# A nanobody against the strands of a PilZ domain-containing protein

An isoleucine on one strand of the target, a bacterial PilZ domain-containing protein, lay where the starting nanobody's framework met its CDR2 and CDR3 binding loops. Hydrophobic side chains lay beside it, and charged ones farther out. All structures and outcomes here were computed by a structure prediction model, and none was measured in a laboratory.

Target sequence: MTCTEHRKFERADALNFLAYSCVDEKDGINSQQGIGRTLNISEGGVLLETDRPLDSTQAIFLTIALKDKVIDVKGKILWCKESEVGIFMSGIEFYGMEQDACPVLNQYLESFYKEPPL

Starting nanobody: QVQLVEYGGGSVQAGGYLRLSCVASGSTSSISAVGWYRQAPGKERELVASILGYGYTLYADSVKGRFTISRDNAKNTVYLQMNSLKPEDTAVYYCAAQVLGRRFKEYWGQGTQVTVSS

Predicted complex (target, then binder):
Amino acid sequence: MTCTEHRKFERADALNFLAYSCVDEKDGINSQQGIGRTLNISEGGVLLETDRPLDSTQAIFLTIALKDKVIDVKGKILWCKESEVGIFMSGIEFYGMEQDACPVLNQYLESFYKEPPL
Amino acid sequence: QVQLVEYGGGSVQAGGYLRLSCVASGSTSSISAVGWYRQAPGKERELVASILGYGYTLYADSVKGRFTISRDNAKNTVYLQMNSLKPEDTAVYYCAAQVLGRRFKEYWGQGTQVTVSS
Repeated sequence: MTCTEHRKFERADALNFLAYSCVDEKDGINSQQGIGRTLNISEGGVLLETDRPLDSTQAIFLTIALKDKVIDVKGKILWCKESEVGIFMSGIEFYGMEQDACPVLNQYLESFYKEPPL
Repeated sequence: QVQLVEYGGGSVQAGGYLRLSCVASGSTSSISAVGWYRQAPGKERELVASILGYGYTLYADSVKGRFTISRDNAKNTVYLQMNSLKPEDTAVYYCAAQVLGRRFKEYWGQGTQVTVSS
């Protein structure tokens, strides 16, 4: 499940590198792996930027670097589009999360909103 | 820009070891993530190991406990120590680096062959 029962934050416009693995749900075989980055992140999802298109019929596993910690999440690829030649943006909705990932993500989002305006 | 060159590939017997090096040159201070990938003939490219953000290391399940990724910032070099090699590890190994900036940018080496015979 996700961390979003009592969502307090909209998206954070944060660039975080991540490793992703796309998986065919029917047989669990990884079809695509790589490194990408977030363009924003919230309690329920990310806007993901990659160098290859993602298949919205597959699930995606993400390991997201949040400063000095990481979280592992499972997501659904809602859409994918080419934003520039060879650069792709995908909307990802979280629906599975390691048990300890929710506190880490919430703490990261809290710290992001407490930064001074710059 | 960034150029990457892989070194250390070769042929080895099963159970042996190799250490790959990925030497970066150019604008290396902007590199934020590095991954080692491999591609066997007729297979999709897969992410084997990565260093993200503040130095978090990640591994594919197939290599956990056998491979170690590390970084020497003074030499602008990322290593992949490969122990207990199996014939299934036979592939061309590539390093790739991602650079923080306005645009998503990823640089690739030319690859180095690793062959593991039984």

Numbering runs sequentially along each chain, without an antibody scheme. Every substitution was made in the binder, on the best design so far, called the baseline.

## CDR2 and CDR1

The first variant, Y54->G, removed a CDR2 tyrosine that rested against target loop residue K67. Predicted recognition of the target was poorer than in the baseline. No reliable pose emerged, though the ring may have supported this version of CDR2 by covering the lysine's hydrocarbon stem.

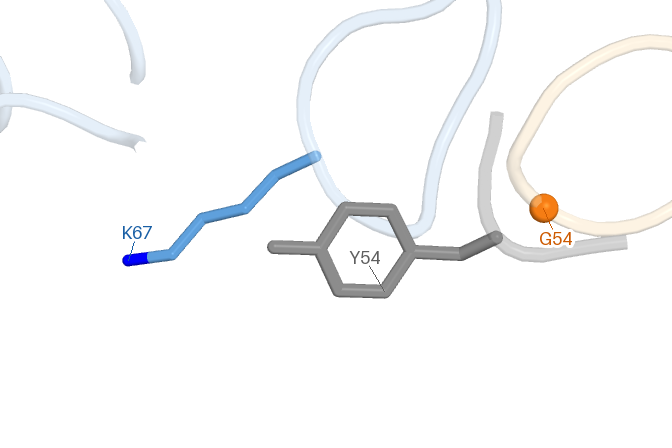
Y54->G beside target K67, with the old side chain gray, the new one orange and the target blue, as in all close-ups. The close-ups each come from a single predicted structure, whose polar contacts are dashed; the description keeps to bonds found in a majority of the models.

The next variant combined S32->R, A33->P and G35->D in CDR1 with L100->R in CDR3. Binder S32 and A33 had contacted target F17, binder G35 had grazed target I35, and binder L100 had met target L15. The predicted binding outlook was negative. The complex was uncertain; new charges near hydrophobic residues or a proline's backbone constraint could have contributed. The starting design remained the baseline.

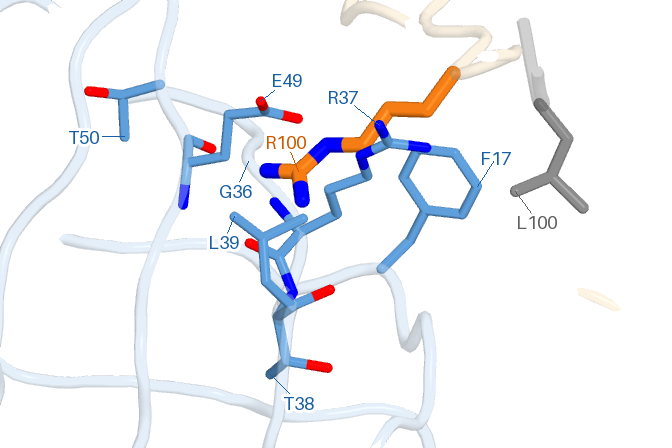
L100->R, overlaid on the baseline pose, near target F17, R37, L39 and E49.

## CDR3 and the central strands

Q98->S shortened a CDR3 glutamine that touched target F17 and I35 and hydrogen-bonded to the I35 backbone. The binder bearing it was predicted to stick far better than the baseline, and the substitution was carried forward.

The serine kept only the contact with target F17. Binder F104, however, gained packing against target F17 and I35 and a backbone hydrogen bond with target E49. It lost target I87, while binder L47 lost its packing on target I35. The smaller residue probably let the phenylalanine settle against the strands, which may have been worth more than the glutamine's hydrogen bond.

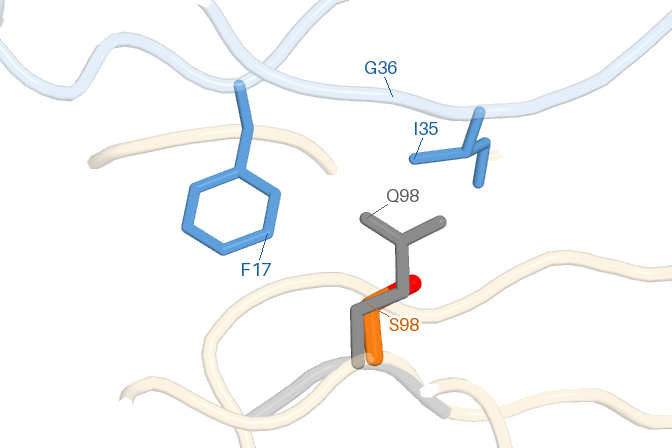
Q98->S with target F17, I35 and G36.

F104->M replaced that phenylalanine, which now lay across target F17, I35, G36, R37, E49, T50 and D51. In this variant, modelled recognition was poorer than in the baseline. Methionine retained only target G36, R37 and E49, including the backbone hydrogen bond. A glycine in a strand leaves a shallow hollow that a flat ring can cover, and the thin, flexible methionine apparently covered less of it.

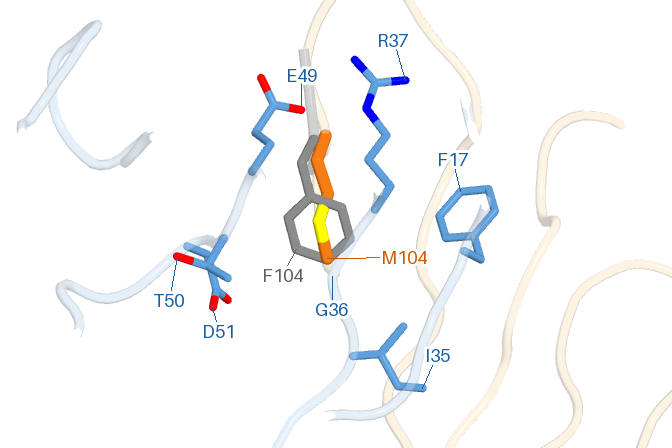
F104->M among target F17, I35, G36, R37 and E49.

G101->D added an acid at a CDR3 glycine that shared a backbone hydrogen bond with target R37. The computed binding outlook was negative. That bond survived and binder L100 gained packing on target L15, but binder F104 lost target I35 and its hydrogen bond to target E49. The aspartate formed no salt bridge with the arginine and may have shifted the loop.

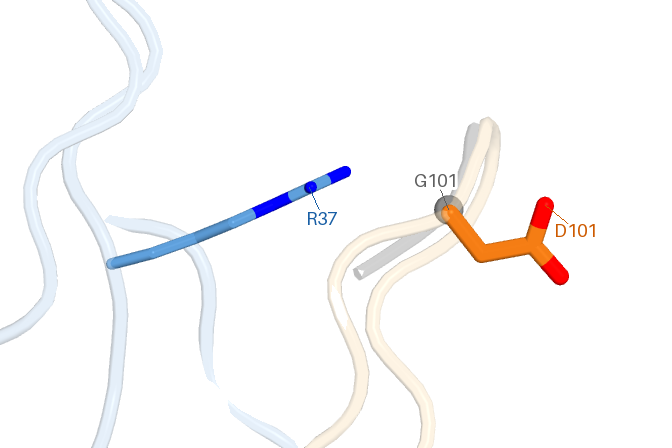
G101->D beside target R37.

## Around target I35 and K67

V34->L in CDR1, S50->L and Y54->I in CDR2, and F104->I in CDR3 came together. Binder V34 and S50 had brushed target I35, Y54 had met target K67, and F104 had covered the patch around target G36. This binder was expected to stick far worse than the baseline. It could not be placed reliably. Losing the ring at 104 was a plausible cause, but the variant did not isolate it.

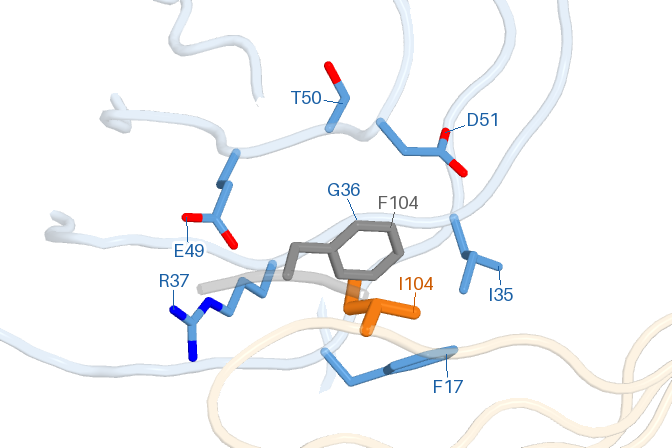
F104->I among target F17, I35, G36, T50 and D51.

V34->R changed only the CDR1 valine at the fringe of target I35. Predicted recognition was far poorer than in the baseline. The arginine also made only glancing contact, and binder F104 lost target T50, too little to explain so large a drop. This position usually points into a nanobody's core, where a long, charged side chain could disturb the fold.

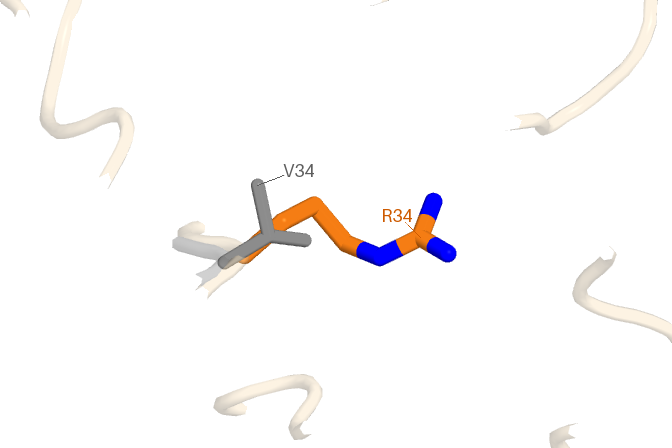
V34->R, with no target residue close enough to be drawn.

Y54->S exchanged the ring lying against target K67 for a small polar side chain. The modelled binding outlook was strongly negative. No dependable pose was found. As with glycine, the result suggested that CDR2, with its original neighboring residues, benefited from the tyrosine's bulk.

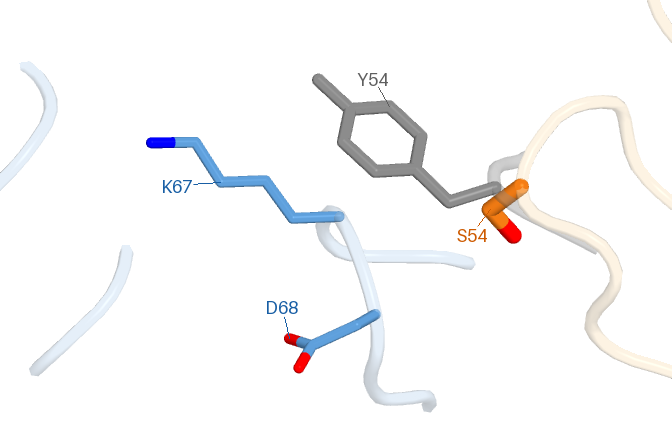
Y54->S, overlaid on the baseline pose, near target K67 and D68.

Another variant joined S50->R, Y54->I and Y56->L in CDR2 with R102->L in CDR3. The serine had skimmed target I35, the tyrosines had contacted target K67 and V70 respectively, and the arginine had made a backbone hydrogen bond with target R37. The binder was predicted to stick far worse than the baseline. Its placement was unresolved. A bulky charge near target I35 was one possible cause among several.

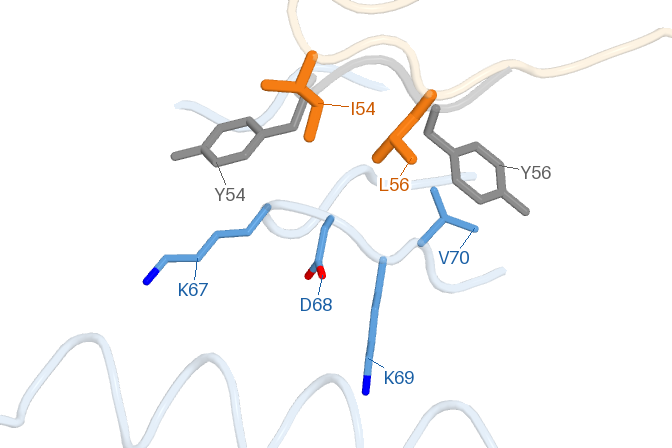
Y54->I and Y56->L, overlaid on the baseline pose, near target K67, D68, K69 and V70.

## The flanks of the site

L100->V shortened a CDR3 leucine that lightly touched target L15, F17 and R37. Computed recognition was poorer than in the baseline. Valine held no consistent target contact, so the leucine's extra reach may have mattered. The baseline still carried only Q98->S.

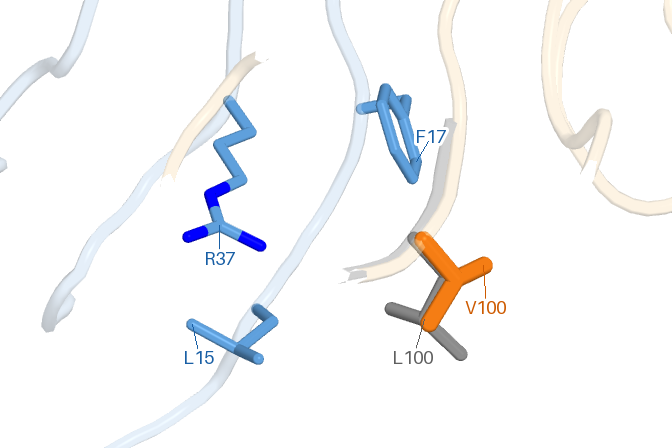
L100->V with target L15, F17 and R37.

Y56->V replaced the CDR2 tyrosine that leaned on target V70. The predicted binding outlook was positive, and this variant became the baseline. Valine kept target V70 and added target D68, while binder L52 gained target F17 and A65. A compact side chain probably allowed CDR2 to sit closer, echoing how the serine at 98 had seemed to help another residue pack.

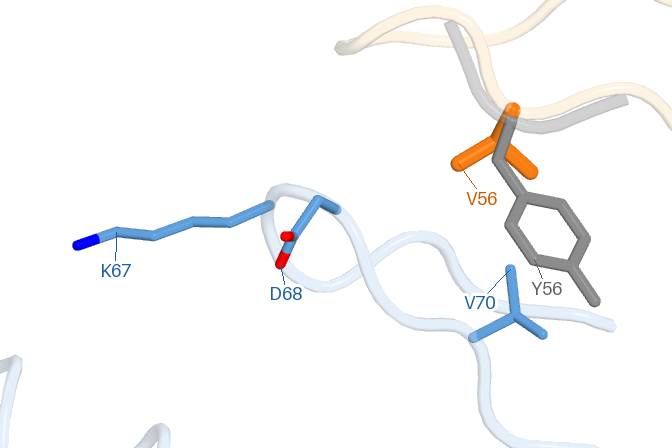
Y56->V with target K67, D68 and V70.

T28->I and A33->S in CDR1 were then combined with L52->F and Y54->G in CDR2. Binder T28 had made no lasting contact, and A33 had touched target F17. Binder L52 had covered target F17, L18, I35 and A65, and Y54 had met target K67 and D68. The binder bearing these substitutions was predicted to stick better than the baseline, and all four were kept.

Binder S33 and F52 retained their predecessors' partners, while I28 and G54 had no stable ones. Binder E106 gained a backbone hydrogen bond with target D51, and binder V56 lost target V70. The phenylalanine may have filled the hydrophobic patch more fully, but no single substitution could be credited. Y54->G had been unfavorable alone, so its cost was perhaps outweighed here, or removed by the changes at 52 and 56.

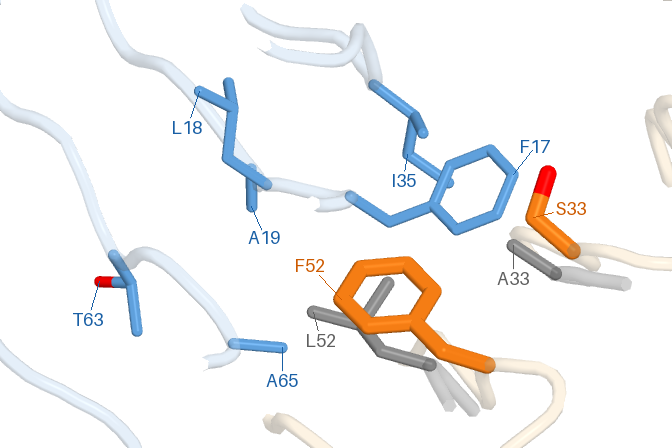
L52->F and A33->S with target F17, L18, I35 and A65.

## CDR3 between target R37 and D51

F104->Y added a hydroxyl to the ring spanning target F17, I35 to R37, and E49 to D51. Predicted recognition was far poorer than in the baseline. No trustworthy pose showed why, but the site may have lacked room or a hydrogen-bond partner for the hydroxyl.

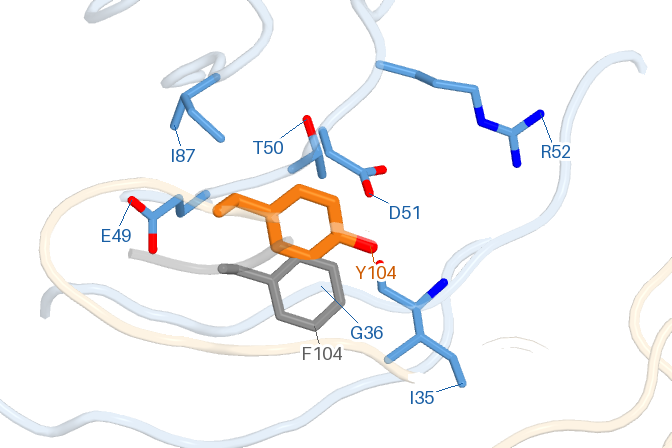
F104->Y, overlaid on the baseline pose, near target I35, G36, D51, R52 and I87.

F104->L put a branched aliphatic side chain in place of the same ring over target G36. The computed binding outlook was strongly negative. The new contacts could not be established. Together with the methionine variant, this suggested that hydrophobicity was insufficient without phenylalanine's flat shape.

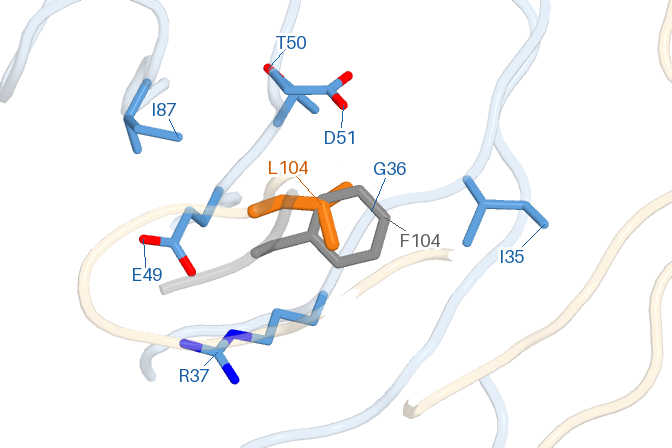
F104->L, overlaid on the baseline pose, near target I35, G36, R37 and E49.

G101->V replaced the glycine whose backbone bonded to target R37. This binder was expected to stick far worse than the baseline, and it took no well-defined position. Since aspartate had also fared poorly, the loop probably needed glycine's small size or its freedom to adopt unusual backbone angles.

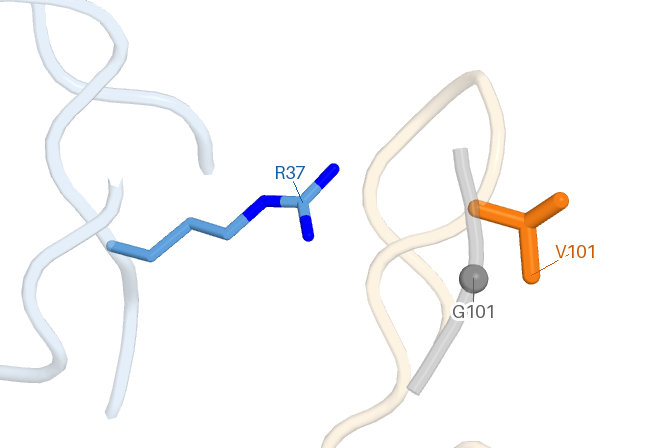
G101->V, overlaid on the baseline pose, beside target R37.

K105->Y changed a CDR3 lysine that only just reached target D51. Modelled recognition was far poorer than in the baseline. With the pose uncertain, contacts offered no explanation. The lysine's charge may have eased repulsion between binder E106 and target D51, or the ring may have crowded the loop.

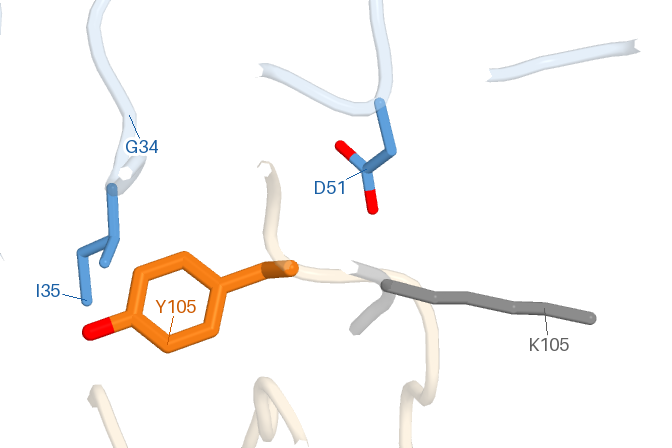
K105->Y, overlaid on the baseline pose, near target G34, I35 and D51.

## The whole interface

The best design carried T28->I, A33->S, L52->F, Y54->G, Y56->V and Q98->S. It was predicted to bind far better than the start, with a confidently modelled interface.

Final nanobody: QVQLVEYGGGSVQAGGYLRLSCVASGSISSISSVGWYRQAPGKERELVASIFGGGVTLYADSVKGRFTISRDNAKNTVYLQMNSLKPEDTAVYYCAASVLGRRFKEYWGQGTQVTVSS

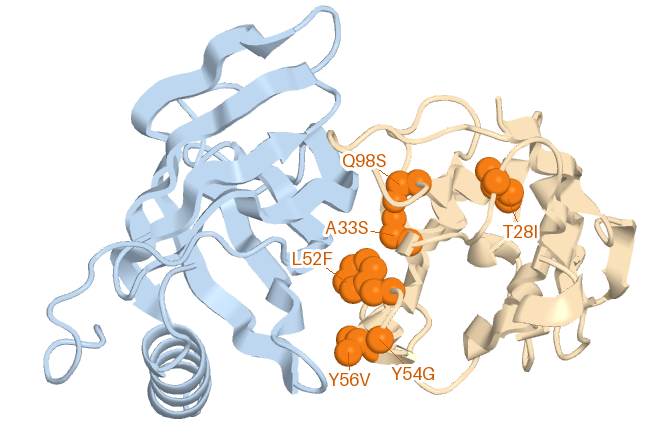
The final complex, with the target pale blue, the binder pale orange and the side chains that differ from the start as orange spheres.

The predictions favored a binder that covered target F17 and I35 from both CDR3 and CDR2. Binder position 104 called for phenylalanine, and 52 suited a large hydrophobic residue. Serine at 98 and valine at 56 appeared to let those side chains settle, while glycine at 101 was preferred beside target R37. In the final model, framework Y37 and L47 lay against the target's I35 strand, and binder R102 and R103 formed salt bridges with target E84, although none of these was tested alone.

The predictions disfavored every replacement tried at binder 101 and 104, as well as arginine at 34, valine at 100 and tyrosine at 105. Removing the ring at 54 was accepted only alongside other substitutions, in a CDR2 that also carried F52 and V56.